User: The target is general stress protein CsbD from Bdellovibrionota: MTKKFENLTAWKPKKLRILRNNLNNRMSSFASKGSDAKDLQKSNMLFGLSEEQCAELLAEVKAILKSQVVRSVSE

The starting binder is this nanobody: QWQLVESGGGLVQAGGSLRLSCTASGFIVDDKATGWYRQTAGNEREWVAFINELDFTKYADSVKGRFTISRDNAKNTVYLQMNSLKPEDTAVYYCATARDWDGDFLSWGQGTPVTVSS

In silico complex, binder last:
């Protein structure tokens, strides 16, 4: 499960943005529903991740995307 | 508007192969999770395989090793390659795309019938 999110610095920006957007939606669900946040379908990219794991992953993805914006501007 | 059109179904002998196509219009398949489902008369639709926005794939145990899901972004199409077909694979096959991020609201195609004769 967590292994599918390794080496995020090598991911293309479009895939990182998709992951970020899904993590934002999931974190909103946790914030509004707490323990009542619904179980995700197994097809969902975030299936099996706890709230803590989602928050950590979101922070990592945001940091990578911020660094890629700086690199894109210099290009 | 979102549309999905399945094609490639038909009659095939057991052991044979078919390739189903699910062509989308109104959205880009690379941005969405897409799955294949199948249904026999009197039963609920059964999940077969999916490919999501991050190219993760999974298969139902009953088809693992025989079916392969793939995506061709240039044609905006998702494929299901079905090999080593069995009579038990006889069903109407549907593709569906998740409209919401969490997969609760699926948009469905019209279905393509597959018959596998013994």

What is the site like?

Expert: Its helices present the target's Lys14 and Lys15, along with hydrophobic Phe5, Trp11, Ile18 and Leu19. A target loop from Lys38 to Met45 mixes polar and nonpolar groups. Numbering is sequential along each chain, not an antibody scheme. All structures and binding effects here are predicted, not measured. The starting nanobody has no reliable placement on the target.

User: Would p.Asp31Ser in CDR1 with p.Glu53Asp in CDR2 leave the nanobody binding any differently?

Expert: Yes, more weakly, by prediction. One swap removes a charge and the other shortens an acidic side chain, but neither design has trustworthy contacts to explain the decline.

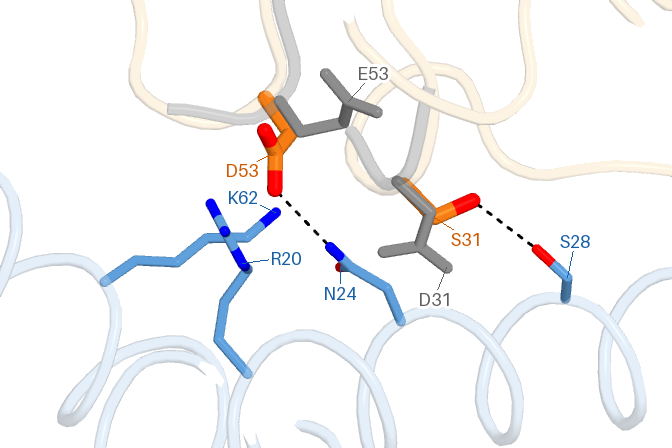
Binder swaps p.Glu53Asp and p.Asp31Ser appear with target Arg20, Asn24, Ser28 and Lys62, the old binder overlaid on the new pose, with old side chains gray, new ones orange and target residues blue. Here and below, any dashes link polar atoms that lie close in one sampled model; only those that persist from model to model count as bonds in the text.

User: Could p.Asp30Ser in CDR1 with p.Asp102Phe in CDR3 weaken the interaction?

Expert: Yes, it is expected to. Trading two acids for a small polar group and an aromatic ring leaves the placement uncertain and the cause unclear.

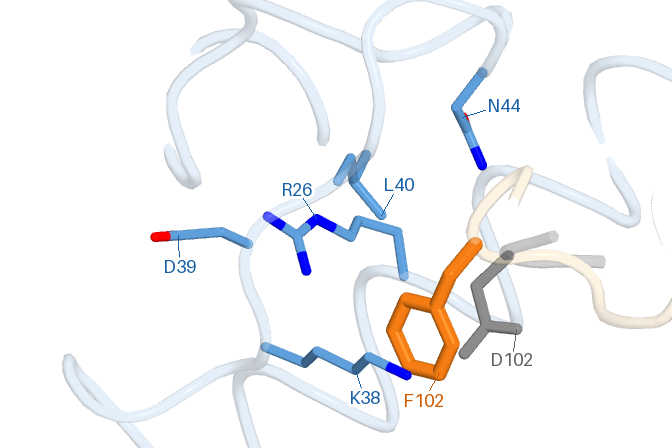
Binder swap p.Asp102Phe is shown with target Arg26, Lys38, Asp39, Leu40 and Asn44.

User: Would p.Asp31Leu with p.Asp102Leu make the binder better?

Expert: Probably not; it looks worse. The hydrophobic replacements yield no dependable contacts to interpret, and the starting design remains the running best.

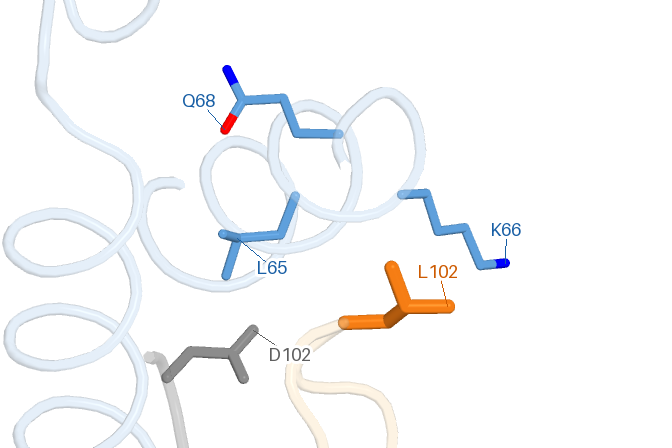
Binder swap p.Asp102Leu is shown with target Leu65, Lys66 and Gln68.

User: Would p.Asp30Glu, p.Asp102Thr and, also in CDR3, p.Asp104Tyr change how it binds?

Expert: Yes, it is predicted to bind far more strongly, and this candidate becomes the running best. Glu30 forms salt bridges with target Lys14 and Lys15. Thr102 rests against target Lys38 and Leu40 and shares a backbone-to-backbone hydrogen bond with target Gln41, which Tyr104 also contacts. Glutamate's reach and a less acidic CDR3 may both help, though no single swap can take the credit.

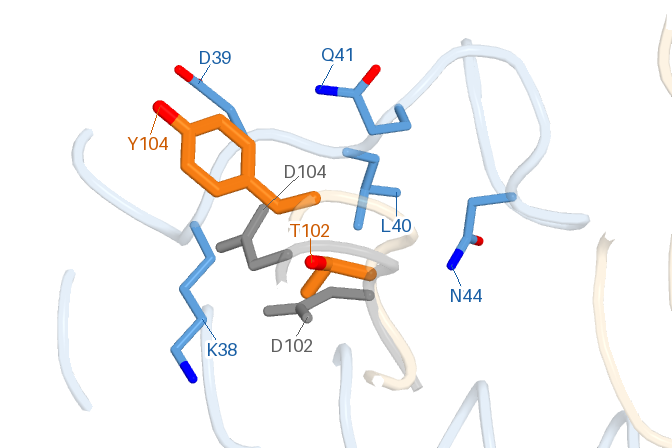
Binder swaps p.Asp102Thr and p.Asp104Tyr appear with target Lys38, Asp39, Leu40, Gln41 and Asn44.

User: In CDR2, Glu53 touches target Met45 and hydrogen-bonds through its backbone to target Lys15, which also forms a salt bridge with binder Asp55. Could p.Glu53Asp with p.Asp55Asn weaken the interaction?

Expert: Yes, the predicted weakening is large, and the binder loses its defined placement. Shortening one side chain may cost packing, while neutralizing the other removes a charge partner for the lysine.

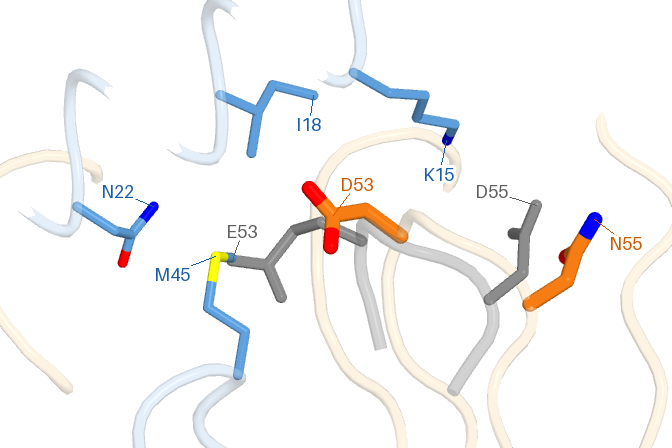
Binder swaps p.Glu53Asp and p.Asp55Asn appear with target Lys15, Ile18, Asn22 and Met45.

User: Ile28 in CDR1 has no lasting contact, while Thr102 lies along target Lys38, Leu40 and Gln41. Would p.Ile28Thr with p.Thr102Asp make the binder better?

Expert: Probably not; it looks worse. Thr28 makes no lasting contact either, and Asp102 only grazes target Leu40, Gln41 and Asn44. Binder Tyr104 gains contact with target Lys38 and a hydrogen bond to target Asp39's backbone, apparently too little to replace threonine's packing and backbone pairing.

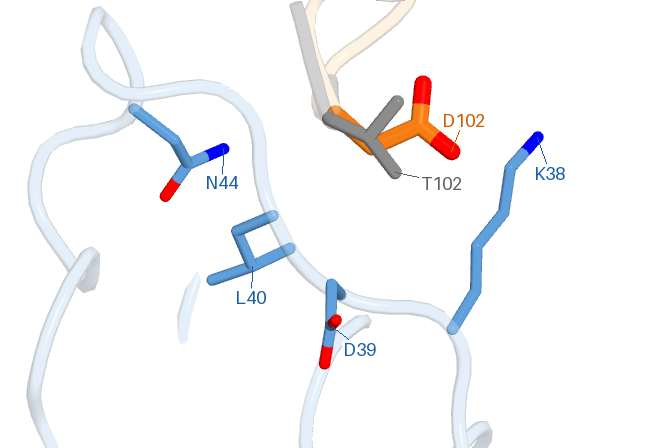
Binder swap p.Thr102Asp is shown with target Lys38, Asp39, Leu40 and Asn44.

User: Phe50 in CDR2 lies against target Lys42 and Ser43, Glu53 meets target Lys15 and Met45, and Thr102 follows the target loop. Would p.Phe50Ser, p.Glu53Ile and p.Thr102His leave it binding differently from the running best?

Expert: Yes, far more weakly in the prediction, with no reliable arrangement. Serine may be too small to replace the ring's packing, but either accompanying swap could also be responsible.

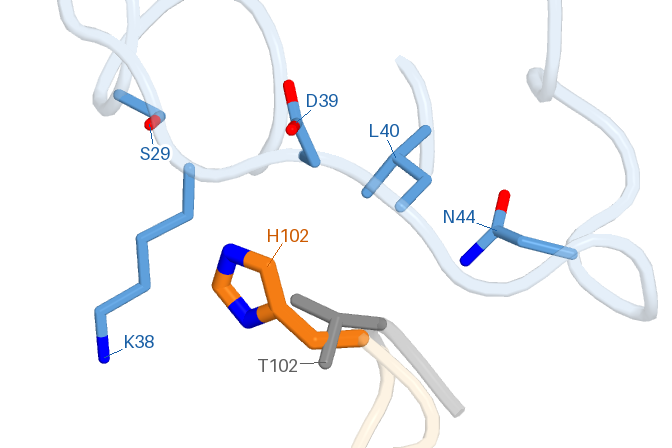
Binder swap p.Thr102His is shown with target Ser29, Lys38, Asp39, Leu40 and Asn44.

User: Glu30 pairs with target Lys14 and Lys15, and Phe50 contacts target Lys42 and Ser43. Could p.Glu30Gln with p.Phe50Leu weaken the interaction?

Expert: Yes, modelled binding falls sharply, and the interface becomes uncertain. Glutamine has glutamate's length without its charge, and leucine lacks a flat aromatic face, so two separate patches may suffer.

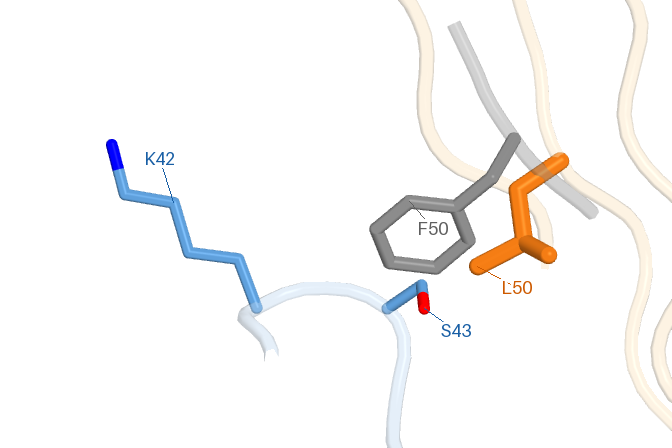
Binder swap p.Phe50Leu is shown with target Lys42 and Ser43.

User: Asn52 in CDR2 hydrogen-bonds to target Ser43's backbone. Trp101 in CDR3 nestles against target Asn25, Arg26, Ser29 and Leu40, its backbone bonding to target Asn44. Would p.Asn52Ser with p.Trp101Asp make the binder better?

Expert: Probably not; it looks far worse and has no convincing placement. Aspartate presumably cannot span helix and loop as the broad indole does, and serine may fall short of the backbone partner.

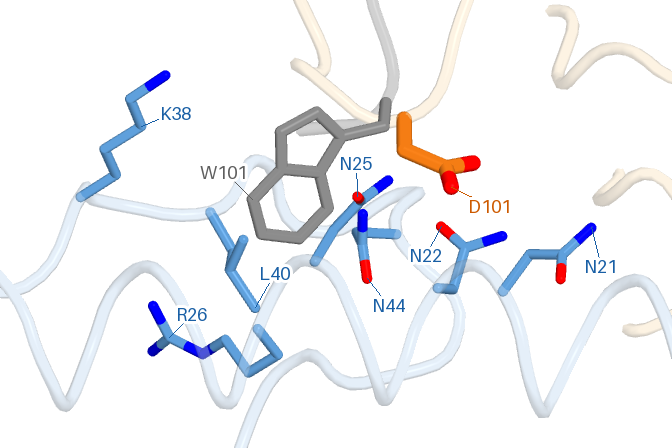
Binder swap p.Trp101Asp appears with target residues including Asn25, Arg26, Leu40 and Asn44.

User: Glu30 bridges target Lys14 and Lys15, while Phe56 in CDR2 sits against target Lys4, Phe5 and Met45. Would p.Glu30Tyr with p.Phe56Tyr alter binding?

Expert: Yes, it is computed to be much weaker, with no dependable contacts. Tyrosine cannot supply the salt bridges at position 30, and a hydroxyl at 56 may be costly to bury in a largely nonpolar patch.

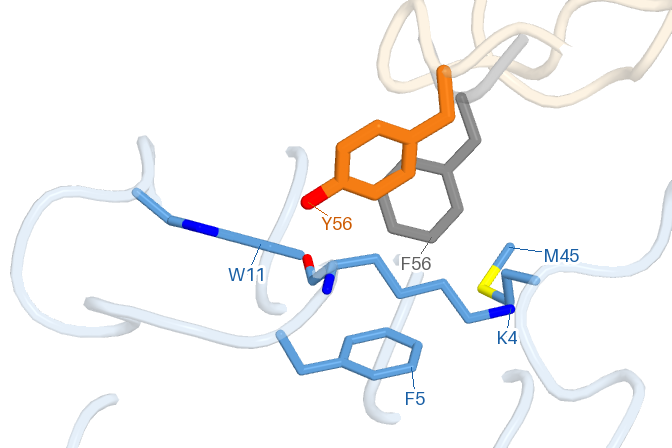
Binder swap p.Phe56Tyr is shown with target Lys4, Phe5, Trp11 and Met45.

User: Leu54 in CDR2 fits among target Trp11, Lys15, Ile18 and Met45, while Thr102 and Tyr104 meet the target loop around Gln41. Could p.Leu54Trp, p.Thr102His and p.Tyr104Ser weaken the interaction?

Expert: Yes, a large loss is expected, and the candidate cannot be placed reliably. Tryptophan may crowd a space suited to leucine, although the CDR3 swaps could equally disrupt the loop contacts.

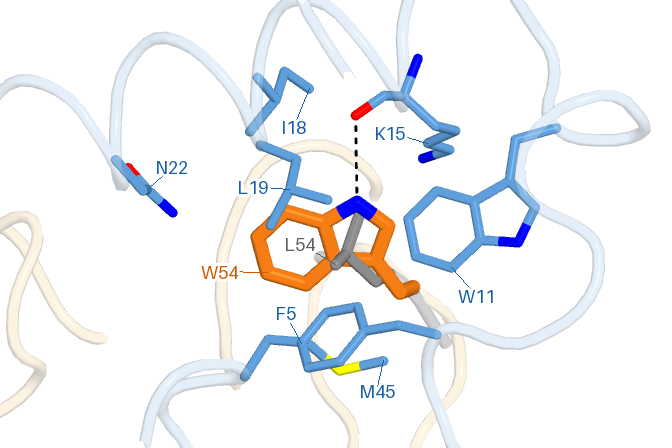
Binder swap p.Leu54Trp appears with target residues including Trp11, Lys15, Ile18, Leu19 and Met45.

User: Ile28 has no regular partner, Glu30 pairs with target Lys14 and Lys15, and Tyr104 leans on target Gln41. Would p.Ile28Thr, p.Glu30Asp and p.Tyr104Asp make the binder better?

Expert: Probably not; it looks worse. Thr28 remains unengaged. Asp30 keeps the salt bridge to target Lys14 but holds target Lys15 only through its own backbone. Asp104 forms a salt bridge with target Lys38 and a hydrogen bond to target Gln41, and binder Thr102's backbone gains one to target Asn44.

However, binder Asp31, Asn52 and Phe56 lose their respective links to target Lys14, Ser43 and Met45. The new polar contacts seem not to repay those scattered losses.

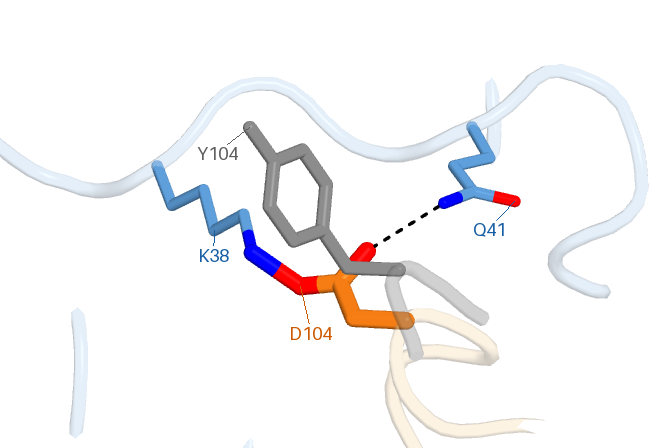
Binder swap p.Tyr104Asp is shown with target Lys38 and Gln41.

User: Neither Ile28 nor Lys32 in CDR1 consistently touches the target, while Tyr104 contacts target Gln41. Would p.Ile28Thr, p.Lys32Tyr and p.Tyr104Asp leave it binding any differently?

Expert: Yes, far more weakly by prediction, with no settled placement. The previous candidate shares two of these swaps and keeps its placement, which casts suspicion on Tyr32, but the two also differ at position 30. The contacts offer no clear explanation.

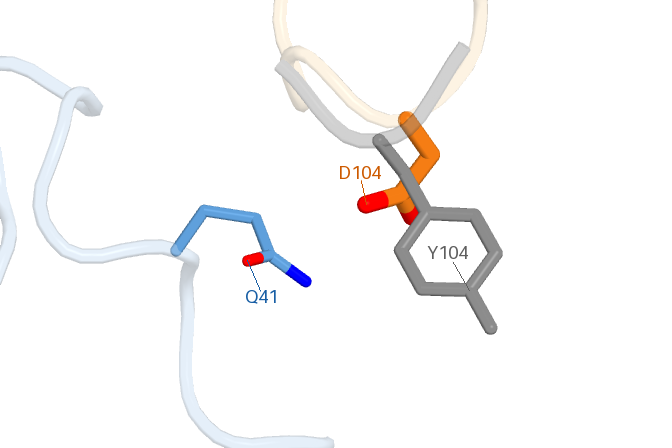
Binder swap p.Tyr104Asp is shown with target Gln41.

User: Asn52 bonds to target Ser43's backbone, and Gly103 in CDR3 just brushes target Gln41 and Ser43. Could p.Asn52Tyr with p.Gly103His weaken the interaction?

Expert: Yes, it is predicted to weaken greatly, leaving the interface unresolved. Two rings may be too bulky beside this loop, and tyrosine is unlikely to reproduce asparagine's hydrogen bond.

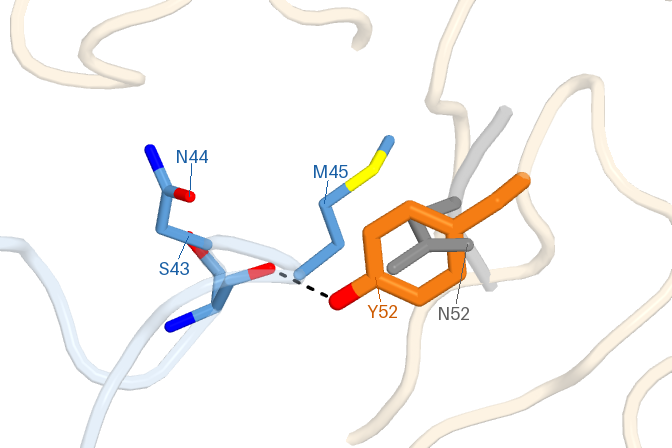
Binder swap p.Asn52Tyr is shown with target Ser43, Asn44 and Met45.

User: Phe50 contacts target Lys42 and Ser43, Asn52 bonds to that serine's backbone, and Asp55 pairs with target Lys15. Would p.Phe50Tyr, p.Asn52Ser and p.Asp55Glu make the binder better?

Expert: Probably not; it looks far worse, with no trustworthy arrangement. Each swap is chemically conservative, which suggests that CDR2 depends on exact length and shape in at least one of these places.

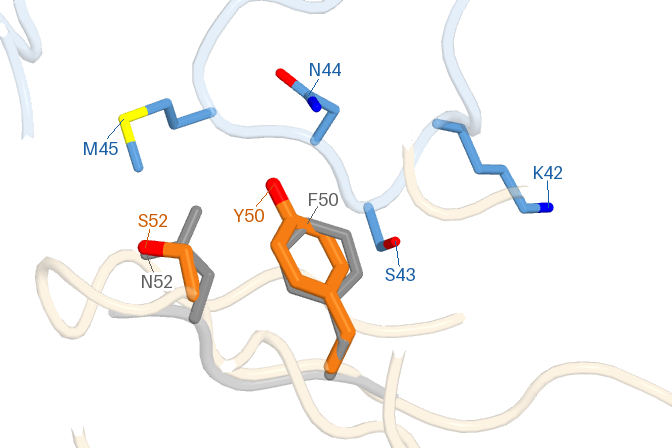
Binder swaps p.Phe50Tyr and p.Asn52Ser appear with target Lys42, Ser43, Asn44 and Met45.

User: Glu30 engages target Lys14 and Lys15, Asn52 target Ser43, and Phe56 target Lys4, Phe5 and Met45. Would p.Glu30Gln, p.Asn52Gln and p.Phe56Glu change binding?

Expert: Yes, modelled binding is far weaker, and the placement is unclear. The lost charge, the longer amide and an acid facing hydrophobic residues could each contribute.

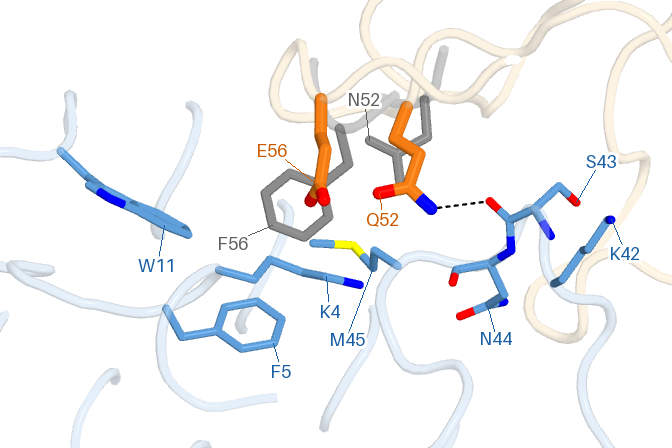
Binder swaps p.Asn52Gln and p.Phe56Glu appear with target residues including Lys4, Phe5, Ser43 and Met45.

User: Lys58 in CDR2 and Phe105 in CDR3 make no persistent target contacts. Could p.Lys58Asp with p.Phe105Leu weaken the interaction?

Expert: Unlikely; the pair is predicted to strengthen it, and both swaps join the running best. Neither new residue makes a persistent contact, so direct interactions do not explain the gain. A more negative binder might suit this lysine-rich site, or the loops might sit more favorably.

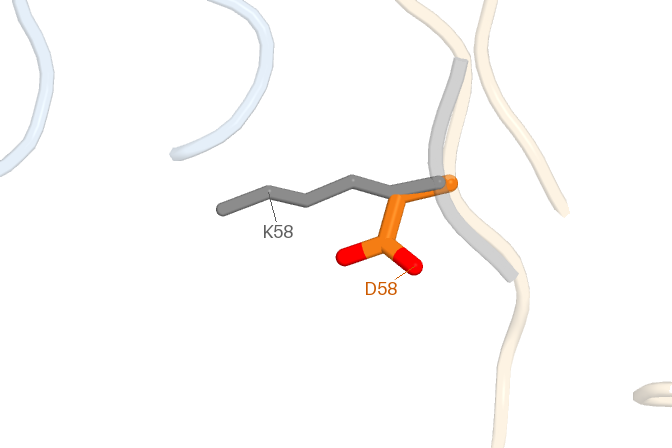
Binder swap p.Lys58Asp is shown with no target residue near enough to draw.

User: Gly103 skims target Gln41 and Ser43. Tyr104 now lies against target Asp39, Leu40 and Gln41, hydrogen-bonding to that leucine's backbone. Would p.Gly103Asn with p.Tyr104Phe make the binder better?

Expert: Probably, yes; predicted binding improves, and this candidate becomes the running best. Asn103 hydrogen-bonds to both the backbone and side chain of target Ser43 and rests against target Asn44. Phe104 loses the hydrogen bond but keeps the packing. The added amide contacts plausibly drive the gain, though neither swap is tried alone.

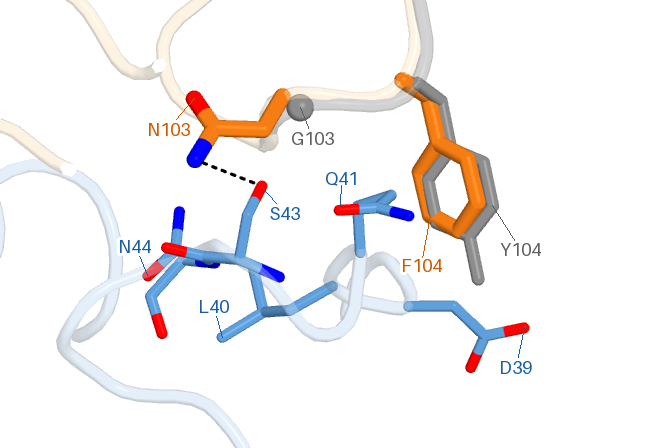
Binder swaps p.Tyr104Phe and p.Gly103Asn appear with target Asp39, Leu40, Gln41, Ser43 and Asn44.

User: Which design is best overall?

Expert: The predictions favor this one: QWQLVESGGGLVQAGGSLRLSCTASGFIVEDKATGWYRQTAGNEREWVAFINELDFTDYADSVKGRFTISRDNAKNTVYLQMNSLKPEDTAVYYCATARDWTNFLLSWGQGTPVTVSS

Relative to the start, it carries p.Asp30Glu, p.Lys58Asp, p.Asp102Thr, p.Gly103Asn, p.Asp104Phe and p.Phe105Leu. Its interface is confidently modelled, and it is expected to bind far better.

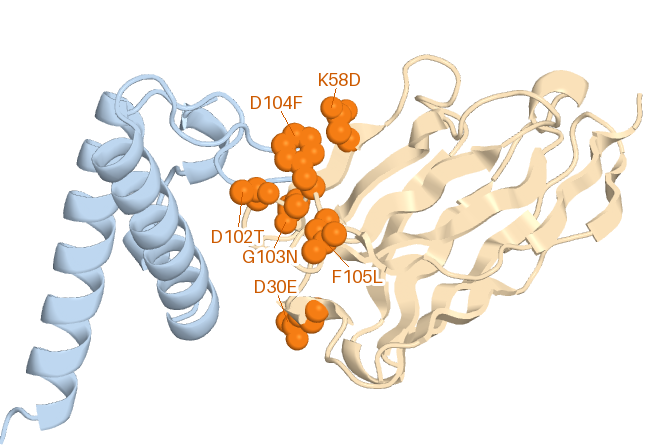
The whole final complex shows the target in pale blue and the binder in pale orange, with side chains that differ from the start as orange spheres.

User: What does this target want from a binder?

Expert: The predictions favor acids at binder positions 30 and 31 facing target Lys14, with glutamate at 30 also reaching target Lys15. They favor hydrophobic binder residues Leu54 and Phe56 against the target's Phe5, Trp11 and Met45 patch, flanked by binder Glu53.

Along the target loop, they favor binder rings mixed with compact polar groups: framework Trp47, Phe50, Trp101 and Phe104 for packing, Thr102 for packing and backbone pairing, and Asn52 and Asn103 for hydrogen bonds to target Ser43. Binder Asp58 and Leu105 help as a pair without lasting contact.

They argue against removing the charge at binder position 30, resizing Asn52, enlarging Leu54, replacing the rings at 50, 56 or 101, or returning aspartate to 102 or 104. Every candidate combines swaps, so these position-by-position preferences remain inferences.